Student: What chemical problem does this site pose?

Tutor: The target, a bulb-type lectin domain-containing protein from Otomorpha, mixes aromatic and aliphatic side chains with charged ones across its strands and loops. A binder has to cover greasy surface without stranding polar groups away from water. Every structure and binding change here is computed, with nothing measured in the lab.

Student: The target sequence is: MRRNFLSMDEKLRKGDFLLSNNGEYKAVFQEDGNIVVYGWKPVWRSNTAGQTNASVLIMQGDCNCVMYTHGRALWHTNTHNPNVKDCRLTLRNDGRLVVENDGAVVWSSTN

The starting binder, a nanobody, is: QVQLQESGGGSVQAGGSLKLSCAASGRTISDYLLGWFRQAPGQDREFVATINTRGGTRYADSVKGRFTISRDNAKNTGYLQMNSLKPEDTAVYYCAAMNLFTRGNLENNLYWGQGTQVTVSS

Co-folded model of the target and the binder:
Amino acid sequence: MRRNFLSMDEKLRKGDFLLSNNGEYKAVFQEDGNIVVYGWKPVWRSNTAGQTNASVLIMQGDCNCVMYTHGRALWHTNTHNPNVKDCRLTLRNDGRLVVENDGAVVWSSTN
Amino acid sequence: QVQLQESGGGSVQAGGSLKLSCAASGRTISDYLLGWFRQAPGQDREFVATINTRGGTRYADSVKGRFTISRDNAKNTGYLQMNSLKPEDTAVYYCAAMNLFTRGNLENNLYWGQGTQVTVSS
């Protein structure tokens, strides 16, 4: 069963996905380099389609969630924080993809 | 491949009830999220209800308390019980199914029925 989150230092590779706990939403790191959240239709995209050399999306220990190609950052949530205790990337039951720092939302795929 | 066929539509007076069925064939739907949508003339298709693989349900605000979605995986069939019908419920009702557990994009794992007409007269 797929989880709805990535913990610190965990990653998605292309084709991997998160599934919301209510089973209604799926966040996919796609082969074309895009991140897309699907419900009954797409509800959000990272707009990184065409980054076919993208290899990994990492929820980093510094609380920044970053997509890399061969060690070069292609996309990130810009949520780096020197005082990190517990961060995760979570797909919520409303289809939002969020970065949480110690339970507080510090980035959201939508407003 | 999954094929979905709706049935149970028809005409009813306001305050009445109908039960829609969504029979699936081709594959068992036990791993599928099921949903009902509707489209009135001149309107966009709108969400009505969904039931997940574990039986959890969610409804549009406009139908809460009046409609009940259910599933019978042994019969490979989903249902929508519609009570206390109003003229505003008049629409073509579509069943949908999607499997979110597979890798990749939605397009190869989302299926729609052909629709069944529900008409509620005052």

Tutor: Numbering runs sequentially along each chain, without an antibody scheme. Each round edits the binder and is compared with the reference, the best design so far.

Student: How would you describe the impact of A to W at position 96, in CDR3?

Tutor: Strongly negative, most likely. Binder A96 rests against target W40, and with tryptophan no reliable pose emerges. There may be too little room for a second large ring.

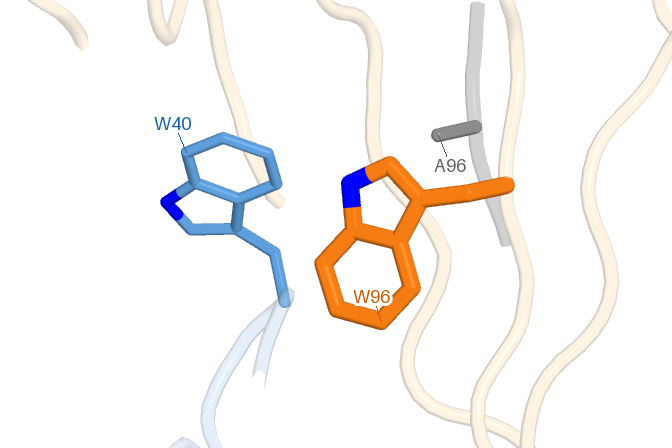
A to W at position 96 beside target W40, with the old side chain gray, the new one orange and target residues blue. Here and below, any dashes link polar atoms that lie close in one sampled model; some don't hold up in repeat predictions, and the text doesn't count them.

Student: Would you expect G to S at position 104, N to P at 105 and L to P at 106 to destabilise the complex?

Tutor: No, stability likely stays about the same. Binder S104 keeps the backbone hydrogen bond to target K26. P105 gives up contact with target Y38, while P106 still lies against it. This stretch of CDR3 seems to tolerate proline's stiffness, but the reference stands.

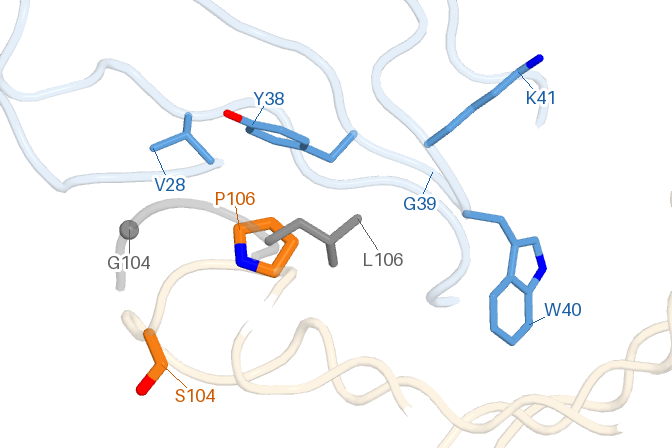
G to S at position 104 and L to P at 106, near target V28, Y38 and W40.

Student: What's the verdict on R to Y at position 103?

Tutor: Indifferent: no real change in predicted binding. Binder R103 forms a salt bridge with target D16 and a hydrogen bond to the K14 backbone. Tyrosine loses both and lies against target G15 and F17. Ring packing may make up for the polar contacts. The arginine stays.

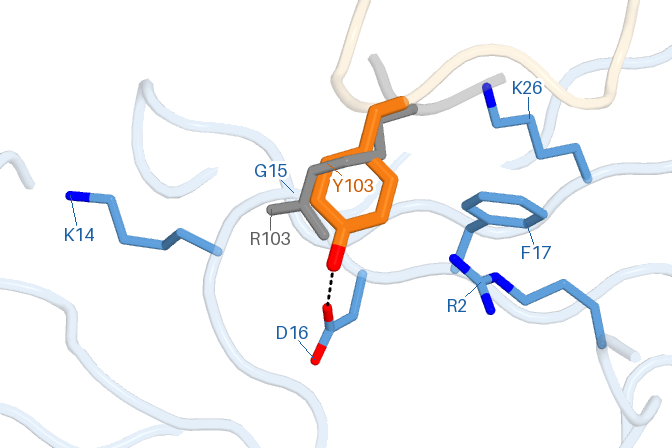
R to Y at position 103, near target K14, G15, D16 and F17.

Student: What is the impact of A to N at position 96, F to Y at 101 and G to F at 104?

Tutor: Very negative, most likely. In the reference these positions meet target W40, L19 and K26 respectively, but the variant has no dependable pose. Crowding is plausible, since every side chain grows, though I can't single one out.

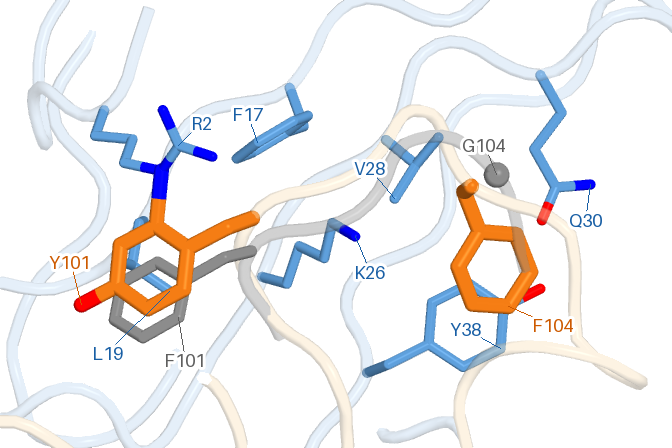
F to Y at position 101 and G to F at 104, near target F17, L19 and K26.

Student: Would G to R at position 56, L to F at 100 and L to W at 106 destabilise the complex?

Tutor: No, it is likely stabilised, and this becomes the reference. In CDR2, R56 reaches target N22, where glycine had no steady contact. Binder F100 keeps leucine's partners, target L19, E24 and K26, adds G23, Y25, Y38 and G39, and bonds to K26 through its backbone. Binder W106 spreads from target Y38 to W40, K41 and P42 and hydrogen-bonds to the G39 backbone. Broader coverage may explain the gain, though this round can't divide the credit.

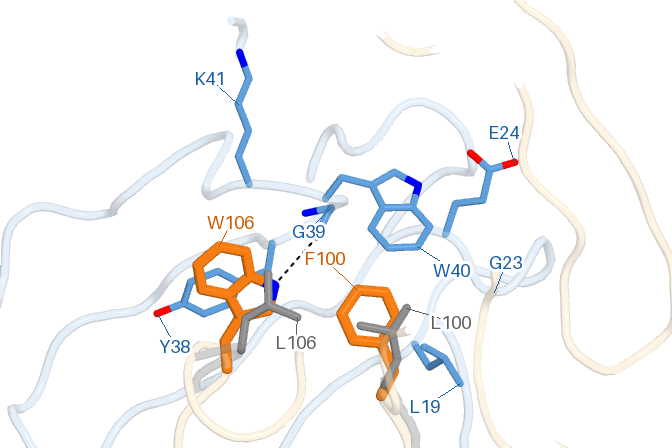
L to F at position 100 and L to W at 106, near target L19, E24, Y38 and W40.

Student: And the verdict on W to P at position 106?

Tutor: Favorable: stronger predicted binding, so proline is carried forward. It touches only target K26 and Y38, far less surface than tryptophan covers, while binder F47 and T50 gain contact with target W40. Perhaps proline steadies the loop, or removing the bulk lets the nanobody settle differently.

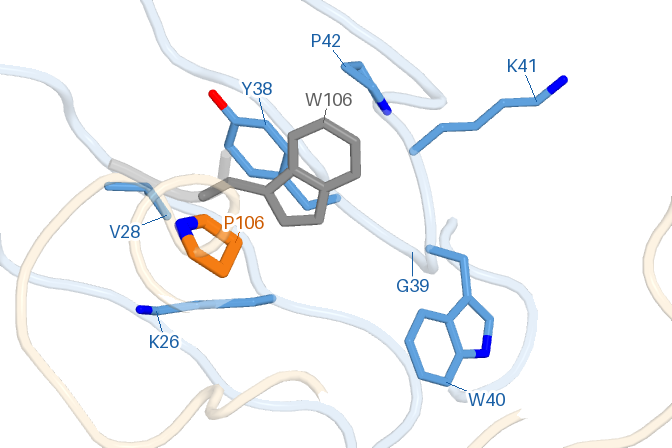
W to P at position 106, near target K26, Y38, W40 and P42.

Student: How does M to I at position 98 affect binding?

Tutor: Positively, most likely, and it joins the reference. Both side chains lean on target W40. Binder T50 shifts to target E24, F47 leaves W40, and F100 regains target Y38. Isoleucine is branched and less flexible, so it may offer a firmer seat for the tryptophan ring.

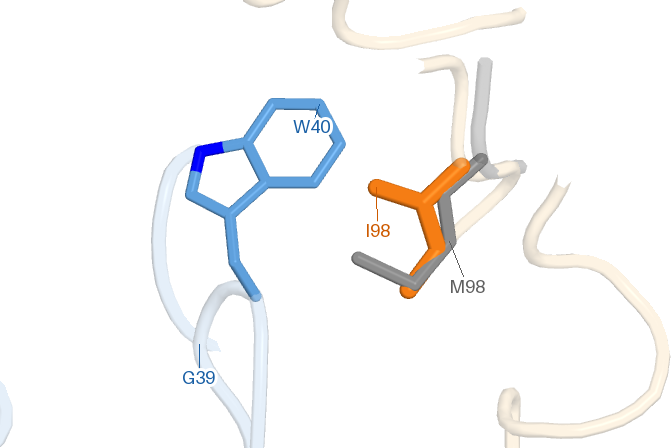
M to I at position 98, beside target G39 and W40.

Student: Would L to R at position 33, F to N at 100 and N to M at 105 destabilise the complex?

Tutor: Yes, likely by a lot. In CDR1, R33 keeps leucine's contacts with target E24 and W40 and adds backbone partners for hydrogen bonding at G23 and E24. Binder N100 bonds to target G23 but covers much less than phenylalanine, and M105 loses a hydrogen bond to target Y38. The new polar contacts seem a poor trade, though the blame can't be apportioned.

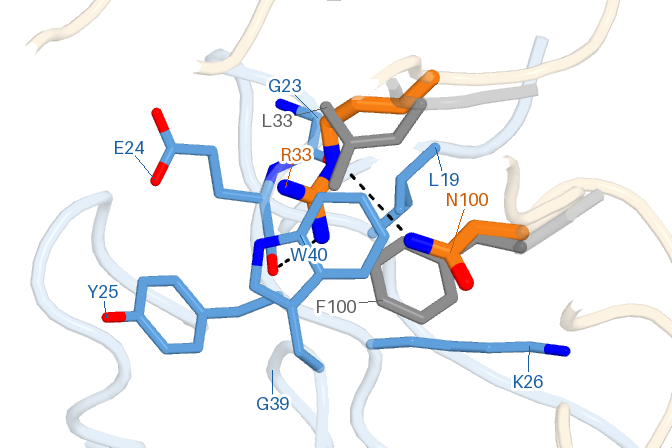
L to R at position 33 and F to N at 100, near target G23, E24, K26 and W40.

Student: What's the verdict on R to G at position 56, F to L at 100 and N to P at 105?

Tutor: Unfavorable: weaker predicted binding. Binder G56 lets go of target N22, L100 touches only target E24, Y25 and K26, and P105 rests on target Q30 and Y38 without asparagine's hydrogen bond. Any of these losses could contribute.

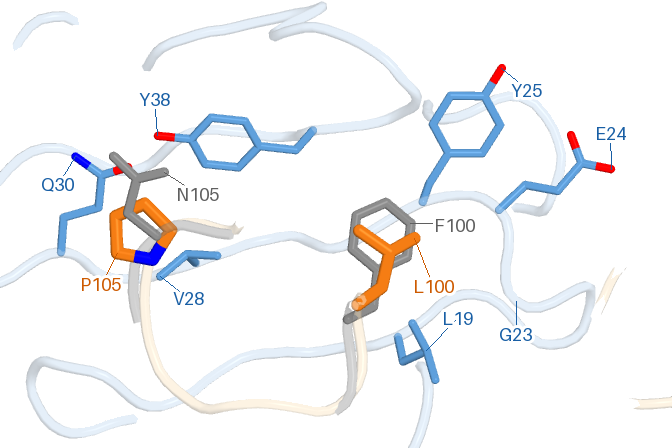
F to L at position 100 and N to P at 105, near target E24, Y25, Q30 and Y38.

Student: What impact does T to W at position 102 have?

Tutor: Negative, most likely. The binder's backbone hydrogen bond to target K26 survives, and the ring finds no new partner. The contacts don't explain the drop.

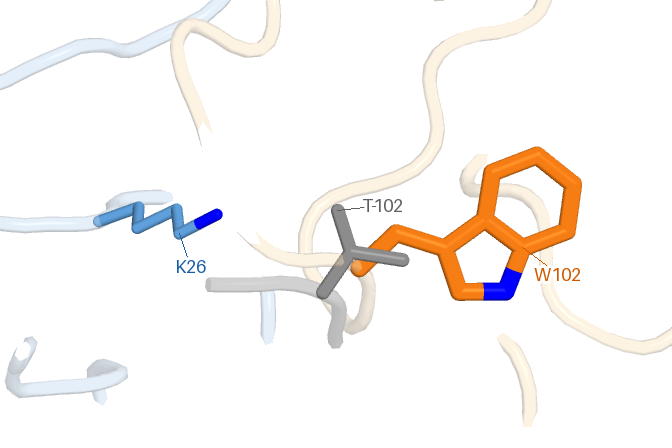
T to W at position 102, beside target K26.

Student: Would N to E at position 108 destabilise the complex?

Tutor: No, stability is likely unchanged. Neither side chain holds a steady contact with the target, so the added charge presumably has little to act on.

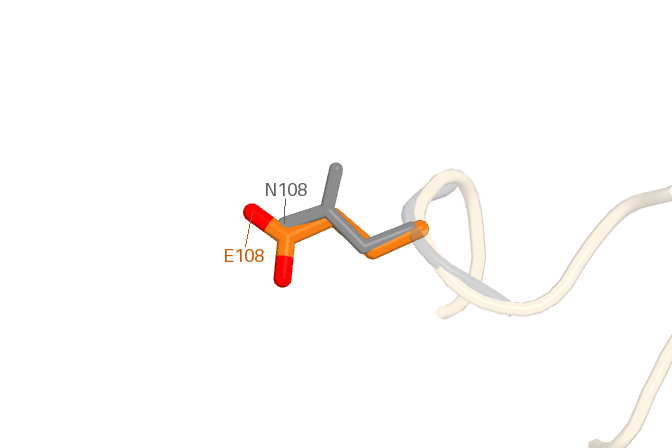
N to E at position 108, with no target residue close enough to draw.

Student: What's the verdict on F to L at position 100 alone?

Tutor: Unfavorable: predicted binding weakens. Leucine keeps target L19, E24 and K26 but loses G23, Y25, Y38, G39 and the backbone bond to K26. This isolates phenylalanine's contribution. Both residues are hydrophobic, so the broad, flat ring is probably what suits this patch.

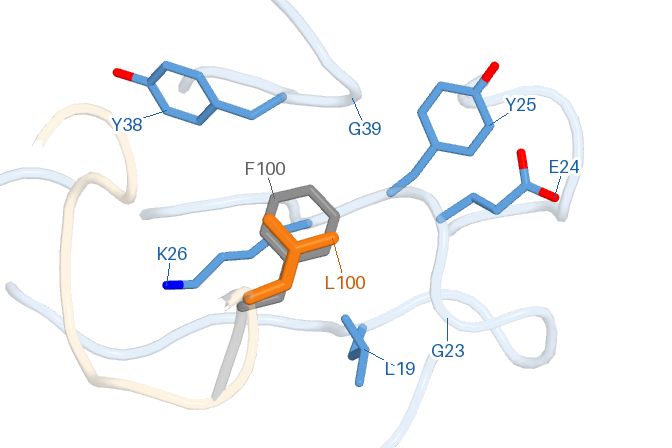
F to L at position 100, among target L19, E24, Y25, K26 and Y38.

Student: How would you describe the impact of R to Y at position 58, I to V at 98 and R to G at 103?

Tutor: Sharply negative, most likely. Binder Y58 loses the salt bridge to target E24, although R56 takes it up and leaves target N22. V98 still meets target W40. G103 loses the bridge to target D16 and only grazes the surface. Unlike tyrosine earlier, glycine offers no packing in exchange, but the other edits may matter as much.

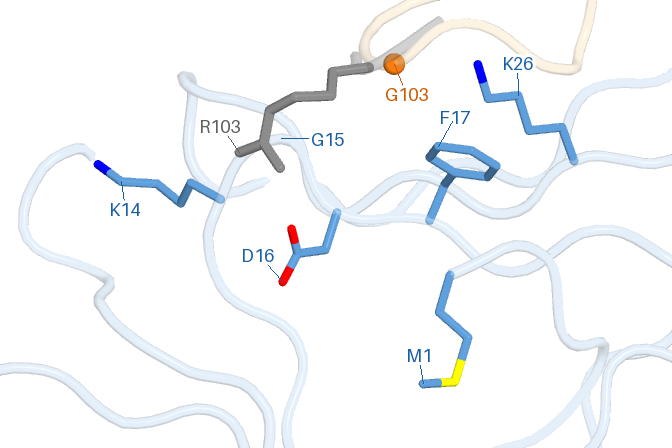
R to G at position 103, near target K14, G15, D16 and F17.

Student: Would G to N at position 35, F to D at 101 and L to M at 110 destabilise the complex?

Tutor: Yes, likely severely, and no trustworthy pose remains. In the reference, binder G35 skims target W40, L110 packs against it, and F101 covers target R2 and L19. A carboxylate beside that leucine could be costly, as could crowding the tryptophan, but neither is tested alone.

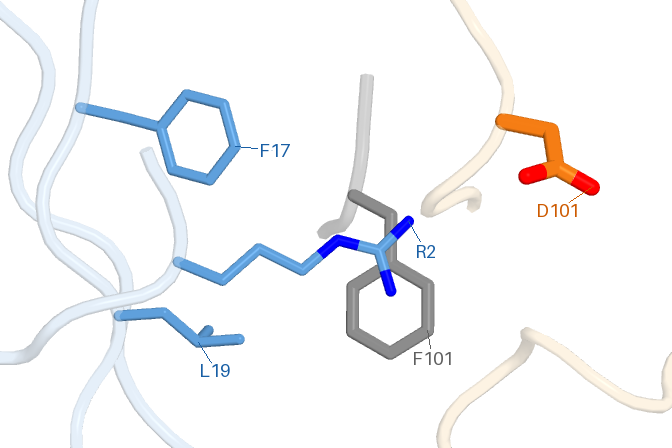
F to D at position 101, laid onto the reference pose, near target R2, F17 and L19.

Student: What's the verdict on L to I at position 33, R to T at 56 and F to Y at 101?

Tutor: Unfavorable: weaker binding is expected. Binder I33 keeps target W40 but loses E24, T56 no longer reaches target N22, and Y101 keeps target L19 but loses R2. Several modest losses may add up.

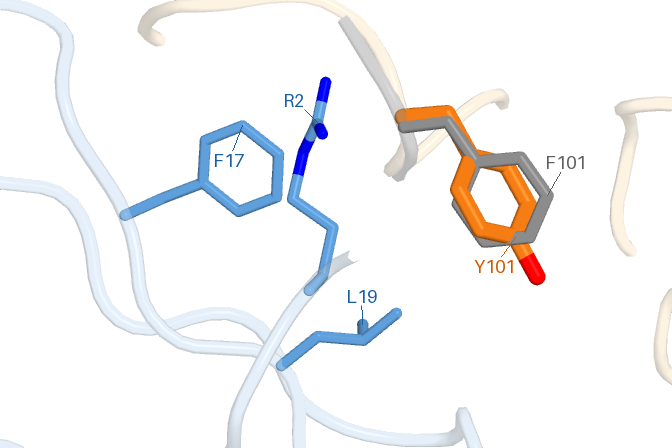
F to Y at position 101, near target R2, F17 and L19.

Student: What is the impact of G to R at position 35, in CDR1?

Tutor: Negative, most likely. Where glycine only brushes target W40, arginine presses on it and hydrogen-bonds to the target's E24 backbone. However, binder L33 and T50 both lose E24, so the long side chain may disrupt its neighbours' fit.

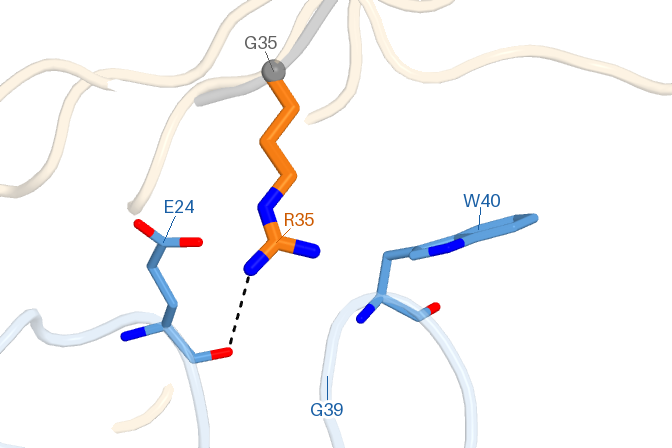
G to R at position 35, near target E24, G39 and W40.

Student: Would N to P at position 105 alone destabilise the complex?

Tutor: No, stability likely holds about level. Proline gives up the hydrogen bond to target Y38 but keeps touching it and adds Q30. That bond looks dispensable, which suggests the earlier drop with P105 came from the edits at 56 and 100. The reference keeps asparagine.

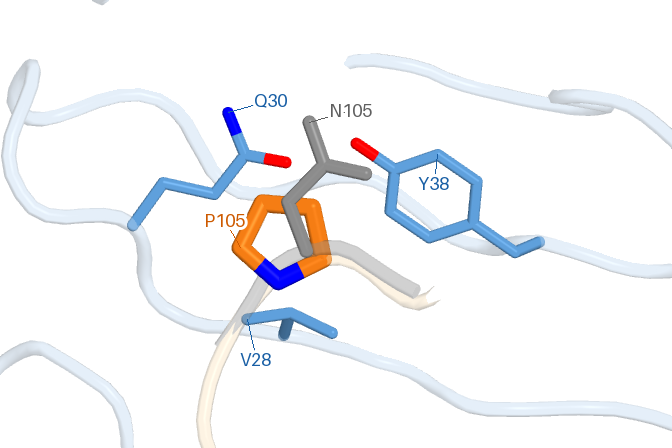
N to P at position 105, near target V28, Q30 and Y38.

Student: What's the verdict on A to L at position 97?

Tutor: Indifferent: no real change is predicted. Both residues hardly reach target W40, so the extra bulk probably points elsewhere.

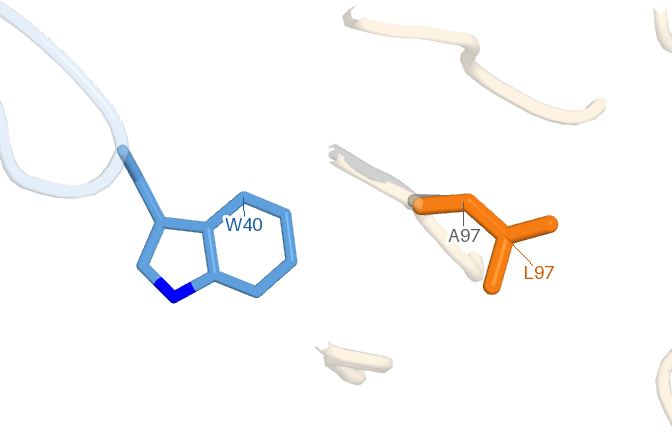
A to L at position 97, near target W40.

Student: And the impact of R to H at position 54, in CDR2?

Tutor: Negligible, most likely. Histidine loses arginine's hydrogen bond to the target's N21 backbone and gains nothing. That bond may be worth little when water can replace it.

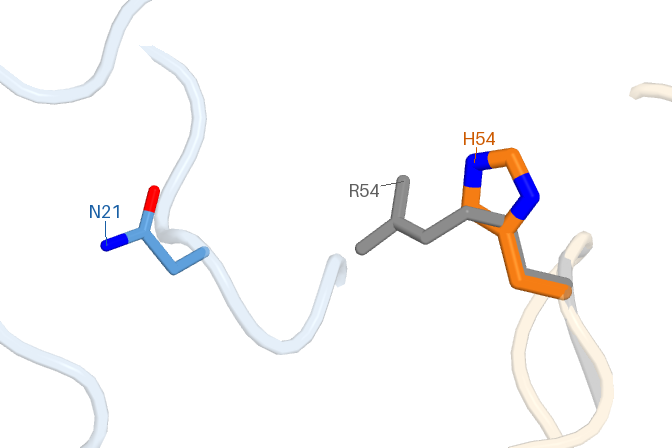
R to H at position 54, near target N21.

Student: Which design comes out best overall?

Tutor: The reference from round 7, predicted to bind far better than the start, with a confidently modelled interface. It carries G to R at position 56, M to I at 98, L to F at 100 and L to P at 106.

Its sequence is: QVQLQESGGGSVQAGGSLKLSCAASGRTISDYLLGWFRQAPGQDREFVATINTRGRTRYADSVKGRFTISRDNAKNTGYLQMNSLKPEDTAVYYCAAINFFTRGNPENNLYWGQGTQVTVSS

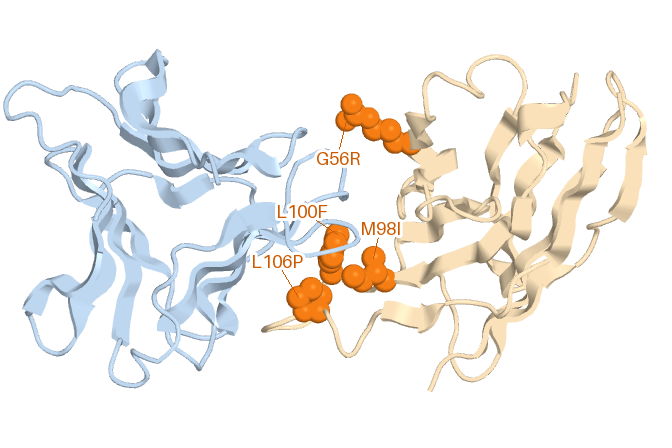
The final complex, with the target pale blue, the binder pale orange and the side chains that differ from the start as orange spheres.

Student: So what does this target want from a binder?

Tutor: The predictions favor a close hydrophobic fit around target W40, supplied by binder L33, F37, A96, I98 and L110, with isoleucine preferred to methionine at 98. They favor phenylalanine at 100, spanning the patch from target L19 to Y38, and proline over tryptophan at 106, against target K26 and Y38. Binder F101 covers target L19, and the backbone at 100, 102 and 104 hydrogen-bonds to target K26.

Around that core, binder R56 meets target N22 and R58 pairs with E24. Both look worth keeping, though neither is tested alone. Position 103 accepts arginine or tyrosine, and the single edits at 54, 97, 105 and 108 make little difference.

The predictions argue against bulky replacements at 35, 96 and 102, and against giving up the ring at 100. They also warn against trusting extra contacts alone, since tryptophan at 106 and arginine at 35 each touch more of the target than the smaller residue that fares better.